Mutating a minibinder against a Leptospira lipoprotein

Target, a TIGR04452 family lipoprotein from Leptospira (possibly one domain of it): MKYFKFLLFIFLFINCNNLGKSGIGEETILGRDIFDELNVYIGIFAQDVANDRVNYSRRLTDIAILSRWYDAMGVRYQKRDLSFNRKKAKSCITLTSSYLLATRDATGTLLLAAGCKLDPVAPYPLP

Starting minibinder: MSEREELKKALKELIKEVKKSGNKEELKALKIMLKILDDDDADDFDFLAASFIIAIIPIFKSQ

Co-folded model of the target and the binder:
């Protein structure tokens, strides 16, 4: 009996945690919001390059490679108003950004992004 | 002139300057970035990346 009461209590809390300000209709994220999150991480990486007096010049190419991060993930500019699965998108952003910042490996970051490539969710703009 | 066109112009001017200084790694990055920006599929993320490269190079050209 306590398992059912506990599970029901947990279920209600999970469903109610959106009352303050919603995530309840927020199973999705817009492409432009993914873009904005990636902008933060490429900025952090660029600052790391700017602080790297020894290696900055050979790392400039890594910044150019990272210009394709958005595209490798499947979220091109033309898709900025389309919706994507929020949980999958956030996981992909976290995976690739954590790898980039820990390893400074721009090419590996794109390979990881391609591996978790996102697709727009339906319904999306249709005639 | 648009902000994108201003950035491409700045990139081309920096390429000319870096050719004179002979830094092959800077030049490689600038040429790759220009090629990316000349693609019809270039987006705001590509231009952001270019702006970082353009901003970083002068930091280390104190000579």
């Amino acid at each position: 009996m306590k398992y059912f009461k506990f599970l029901l209590f947990i279920f209600l809390f999970i469903n109610c945690n959106n009352l303050g300000k919603s995530g309840i209709g927020e199973e999705t994220i817009l492409g432009r919001d993914i873009f904005d999150e990636l902008n933060v991480y490429i900025g952090i990486f660029a600052q790391d390059v700017a602080n790297d007096r020894v290696n900055y010049s050979r790392r400039l190419t890594d910044i150019a490679i990272l210009s394709r991060w958005y595209d490798a993930m499947g979220v091109r500019y033309q898709k900025r108003d389309l919706s994507f699965n929020r949980k999958k998108a956030k996981s992909c952003i976290t995976l690739t950004s954590s790898y980039l910042l820990a390893t400074r490996d721009a090419t590996g970051t794109l390979l990881l992004a391609a591996g978790c490539k996102l697709d727009p969710v339906a319904p999306y703009p249709l005639p | 002139m648009s902000e994108r066109e201003e950035l491409k112009k700045a990139l081309k001017e920096l390429i000319k300057e870096v050719k004179k200084s002979g830094n092959k790694e800077e030049l490689k990055a600038l040429k790759i970035m220009l090629k990316i920006l000349d693609d019809d599929d270039a987006d705001d993320f590509d231009f952001l990346a270019a702006s970082f490269i353009i901003a970083i190079i002068p930091i280390f050209k104190s000579q």

All structures and binding effects here were computed rather than measured, and may be mistaken.

1. The first variant combined A29V and D41E. Binder Ala29, in helix 2, lay against target Leu60 and Thr61, while Asp41, in the following loop, formed a salt bridge with target Arg76. The pair was predicted to be severely damaging, and no reliable binding pose emerged. Valine may have crowded the helix contact, or the longer glutamate may have misplaced the charge.

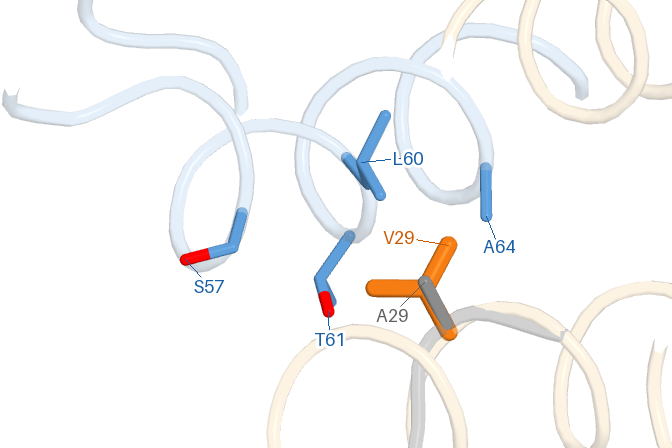
A29V (old side chain gray, new orange) near target Leu60 and Thr61 (blue), with the variant laid onto the earlier pose. These views use one predicted model apiece and draw its polar contacts as dashes; the text follows the consensus of the predictions, so the two can differ.

2. M33Y and F60L came next. Binder Met33, in helix 2, touched target Ala64, and Phe60, in helix 3, rested on target Ala50, Arg53 and Tyr56. The prediction was again severely damaging, with no trustworthy pose. A rigid ring at 33 and the loss of one at 60 were both plausible causes.

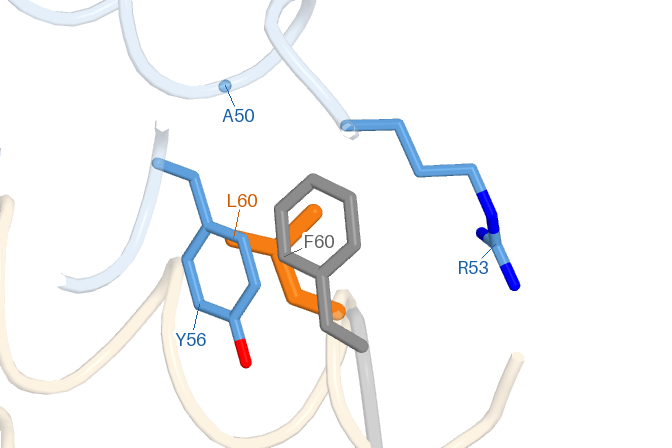
F60L near target Ala50, Arg53 and Tyr56, with the variant laid onto the earlier pose.

3. I53Q replaced a helix 3 isoleucine that sat against target Ile63 and Ala64. This single mutation was predicted to be highly damaging. The binder adopted a different pose, in which Gln53 had no lasting contact. A polar amide probably suited that nonpolar patch poorly.

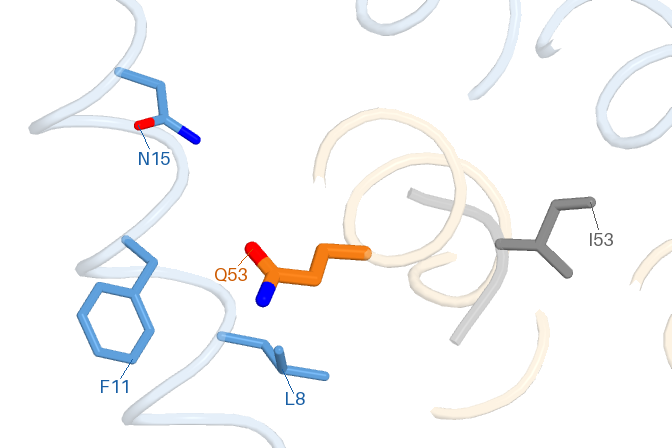
I53Q with target Leu8, Phe11 and Asn15, the old binder laid onto the new pose.

4. D43I and D46H removed two binder aspartates: loop residue Asp43 touched target Tyr77, and Asp46, in helix 3, hydrogen-bonded to target Ser67. Together they were predicted to be very damaging. The pose shifted, Ile43 met target Tyr70, and His46 found no steady partner. Helix 2 rearranged its hydrogen bonds and lost Met33's contact with target Ala64, suggesting that the disturbance spread along the interface.

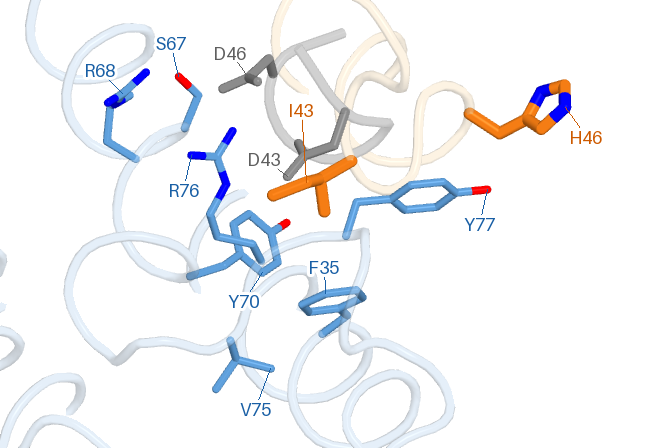
D43I and D46H near target Ser67, Tyr70 and Tyr77.

5. This variant paired E25S with F60E. Binder Glu25, in helix 2, hydrogen-bonded to target Ser57 and leaned on Arg58, while Phe60 covered target Ala50, Arg53 and Tyr56. The combination was predicted to be damaging. Ser25 stayed beside both partners without the hydrogen bond, and Glu60 made no stable contact. Either loss could have outweighed a new contact between binder Ile36 and target Ala64.

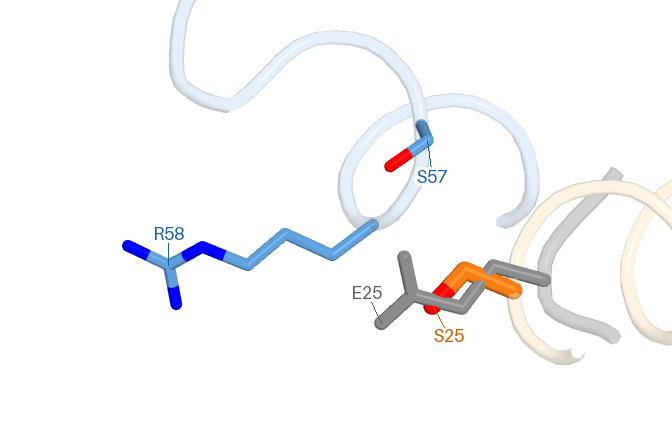
E25S beside target Ser57 and Arg58.

6. F45T and I53V shrank two helix 3 side chains. Binder Phe45 reached target Phe35, Leu38, Asn39, Ile42, Ser67, Trp69 and Tyr70, and Ile53 lay on target Ile63 and Ala64. Prediction marked the pair as damaging. Thr45 kept only Ser67 and Tyr70, and Val53 only Ile63. Reduced nonpolar contact was a possible cause, though the two mutations could not be separated.

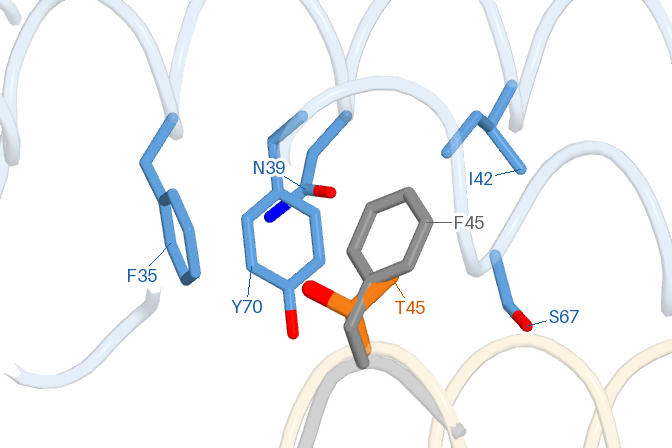
F45T near target Phe35, Ser67 and Tyr70, with the old binder laid onto the new pose.

7. D44P changed the binder aspartate at the start of helix 3, which touched target Phe35. It was predicted to be advantageous and became the baseline. Pro44 lay against target Tyr77, and binder Asp39 gained a salt bridge to target Arg68. Binder Glu26 and Ile36 also gained packing, though Ala29 lost target Thr61. Proline fits well in a helix's first turn, so it may have steadied the backbone while offering a nonpolar ring to aromatic neighbors.

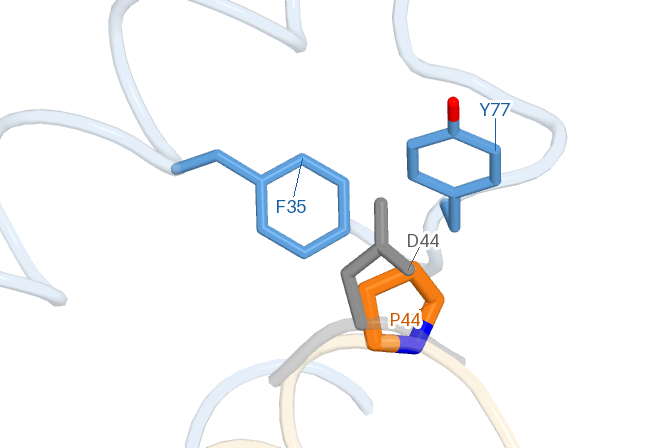
D44P near target Phe35 and Tyr77.

8. L48F enlarged a helix 3 leucine that contacted target Asn39. The change was predicted to be damaging. Phe48 reached target Phe35 as well as Asn39, but binder Phe45 lost Asn39 and the salt bridge from binder Asp39 to target Arg68 disappeared. In this baseline, the ring may have competed with nearby Phe45 for space.

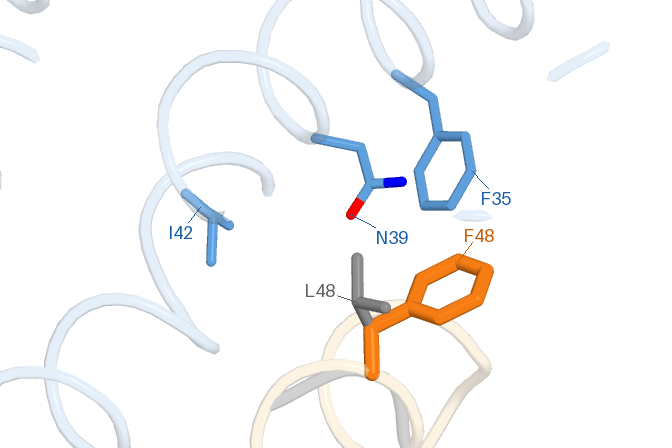
L48F near target Phe35, Asn39 and Ile42.

9. F52Y added a hydroxyl to the helix 3 ring lying over target Ile42, Gly43 and Ala46. It was predicted to be tolerated, with no clear gain, and was not kept. Tyr52 held the same partners, although the binder's Asp39 salt bridge was lost. Either ring could apparently cover the flat surface left by glycine and alanine.

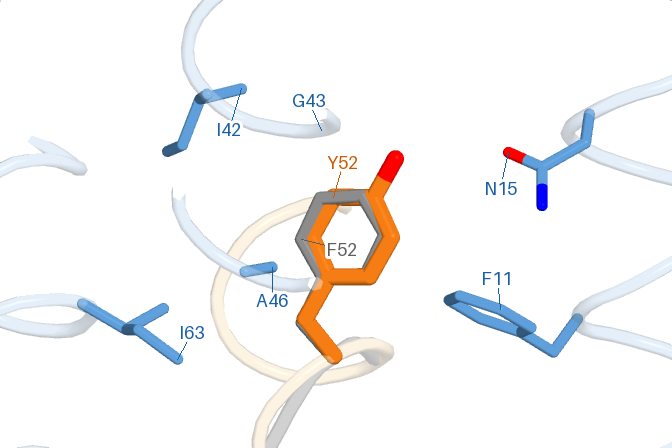
F52Y near target Ile42, Gly43 and Ala46, with the old binder laid onto the new pose.

10. K28V altered a helix 2 lysine that only grazed target Thr61. The predicted effect was neutral, and the baseline stood. Val28 was just as peripheral, which probably explained why the swap mattered little.

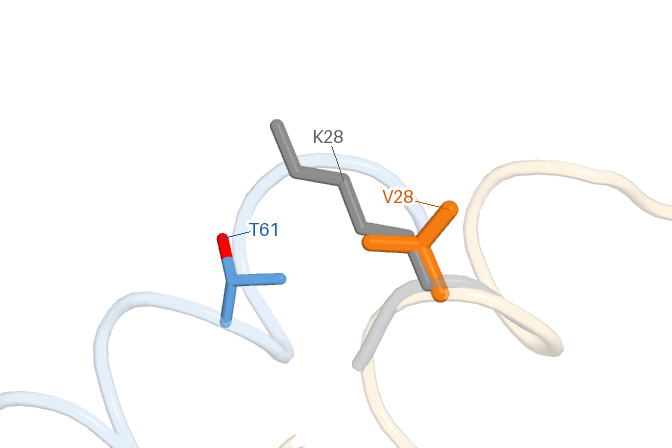
K28V beside target Thr61.

11. D46V replaced binder Asp46, which in this baseline hydrogen-bonded to target Ser67 and formed a salt bridge with Arg68. Predicted to be advantageous, it was carried forward. Val46 only brushed target Ser67 and Tyr70, and binder Ala29 regained target Thr61. These contacts did not readily explain the gain. Perhaps the aspartate's bonds had not repaid the cost of shedding water in an already acidic stretch of the binder.

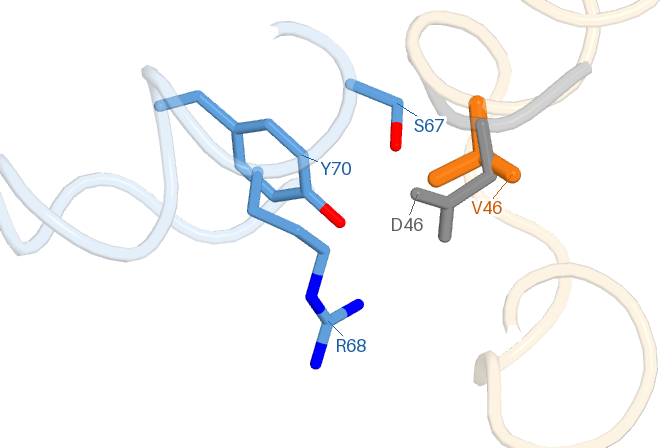
D46V near target Ser67, Arg68 and Tyr70.

12. I53Y put a large aromatic where binder Ile53 met target Ile63 and Ala64. The result was predicted to be severely damaging, and no dependable pose was found. Tyrosine was probably too bulky or too polar for this snug, nonpolar site.

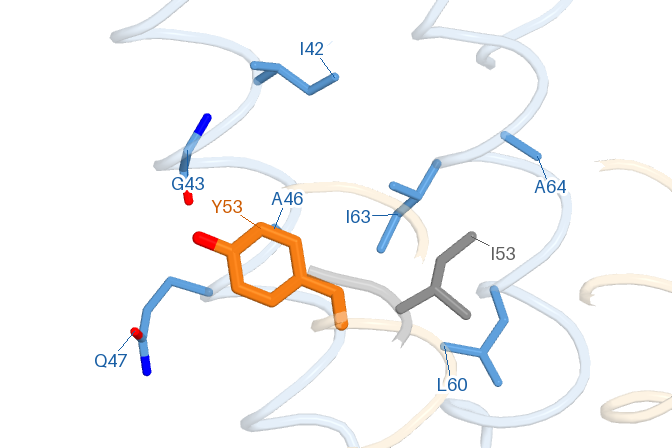
I53Y near target Ala46, Ile63 and Ala64, with the variant laid onto the earlier pose.

13. D40Q was combined with I56V. Binder Asp40, in the loop, formed a salt bridge with target Arg68 and a hydrogen bond to Tyr70. Binder Ile56, in helix 3, contacted target Ala46, Val49, Ala50 and Leu60. This variant was predicted to be damaging. Gln40 had no steady partner, and Val56 gave up target Ala46 and Val49 while picking up Tyr56. The lost charge, the shorter side chain or both may have been responsible.

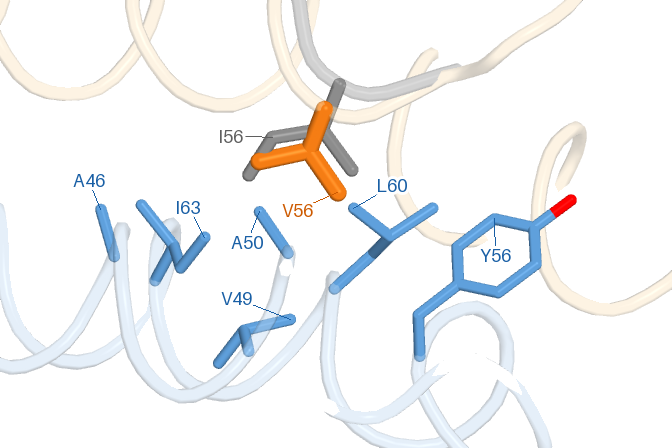
I56V among target Ala46, Val49, Ala50, Tyr56 and Leu60.

14. D43G and F45V were made together. Binder Asp43 by then hydrogen-bonded to target Tyr70, and Phe45 still spread from target Phe35 and Ile42 to Trp69 and Tyr70. The pair was predicted to be advantageous and became the baseline. Gly43 scarcely reached target Tyr77, while Val45 kept Phe35, Ser67 and Tyr70. Binder Asp41 gained hydrogen bonds from its backbone to target Tyr70 and to the backbone of Tyr77, and binder Ile36 met target Arg68. Smaller residues may have let the loop settle closer, but neither mutation was tested alone.

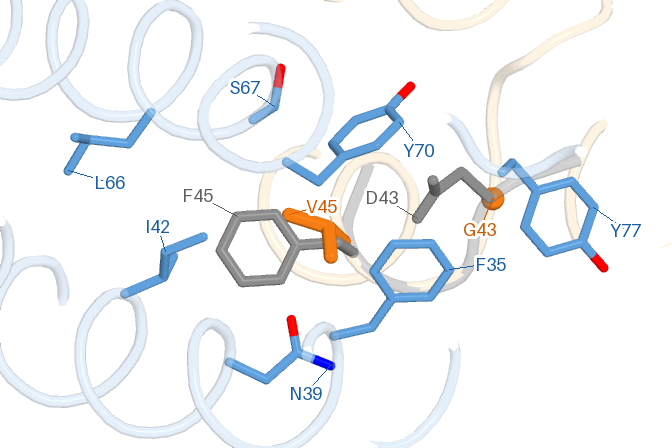
F45V and D43G near target Phe35, Ser67, Tyr70 and Tyr77, with the old binder laid onto the new pose.

15. P44M and F52M introduced two methionines into helix 3. Binder Pro44 now touched target Phe35 and Tyr77, and Phe52 covered target Ile42, Gly43 and Ala46. Their joint effect was predicted to be highly damaging, leaving no credible pose. Flexible chains may have been poor substitutes for one or both rigid rings.

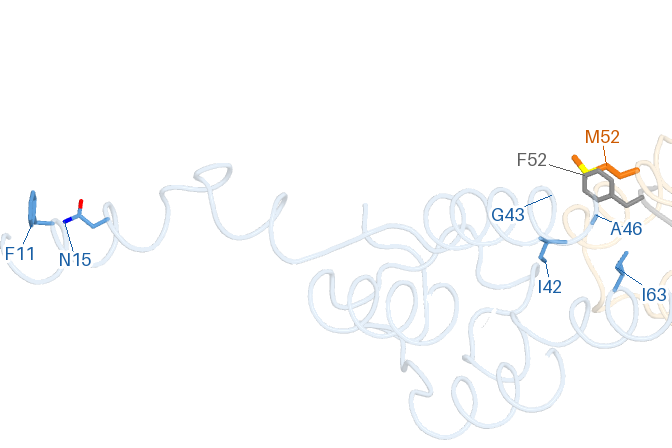
F52M near target Ile42, Gly43 and Ala46.

16. L48F was tried on the newer baseline, where binder Leu48 still touched target Asn39. It was predicted to be tolerated, without benefit, and was not adopted. Phe48 contacted only Asn39, and binder Phe52 lost target Ile42. The smaller Val45 may have left room that was missing in variant 8, although other residues had also changed.

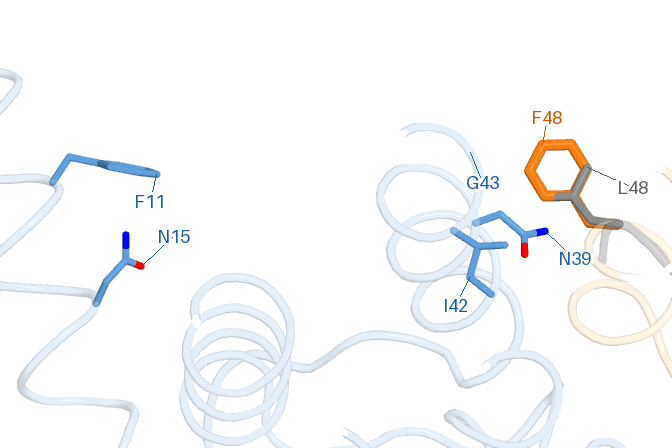
L48F near target Asn39, Ile42 and Gly43.

The best design was variant 14, which carried D43G, D44P, F45V and D46V. It was predicted to bind far better than the starting design, with a confidently modelled interface.

Final minibinder: MSEREELKKALKELIKEVKKSGNKEELKALKIMLKILDDDDAGPVVFLAASFIIAIIPIFKSQ

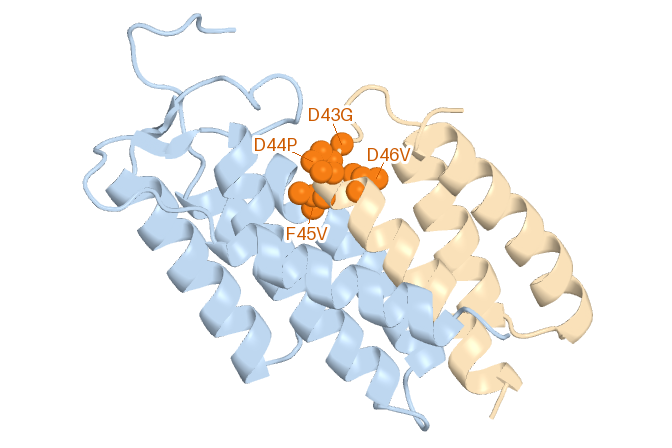
The final complex, with the target pale blue, the binder pale orange and the side chains that differ from the start as orange spheres.

For this target, the predictions favored a largely nonpolar face on binder helix 3. That meant an aromatic ring at 52 over target Ile42, Gly43 and Ala46, and isoleucine at 53 against target Ile63 and Ala64. Binder Ile56 and Phe60 extended this face toward target Ala50, though they were only mutated in pairs. On helix 2, binder Ala29 and Met33 lay against target Leu60, Thr61 and Ala64, while Glu25 and Glu26 hydrogen-bonded to target Ser57 and Tyr56.

Near target Phe35, Ser67, Tyr70 and Tyr77, the predictions favored compact, uncharged binder residues: proline at 44, valine at 46, and glycine at 43 together with valine at 45. Acids remained at binder positions 39 and 41, paired with target Arg68 and Arg76. The clearest thing to avoid was a polar or bulky residue at binder position 53. Extra bulk at 48 brought no predicted benefit, and every variant that removed the aromatic ring at 52 or 60 fared worse, though always alongside a second mutation.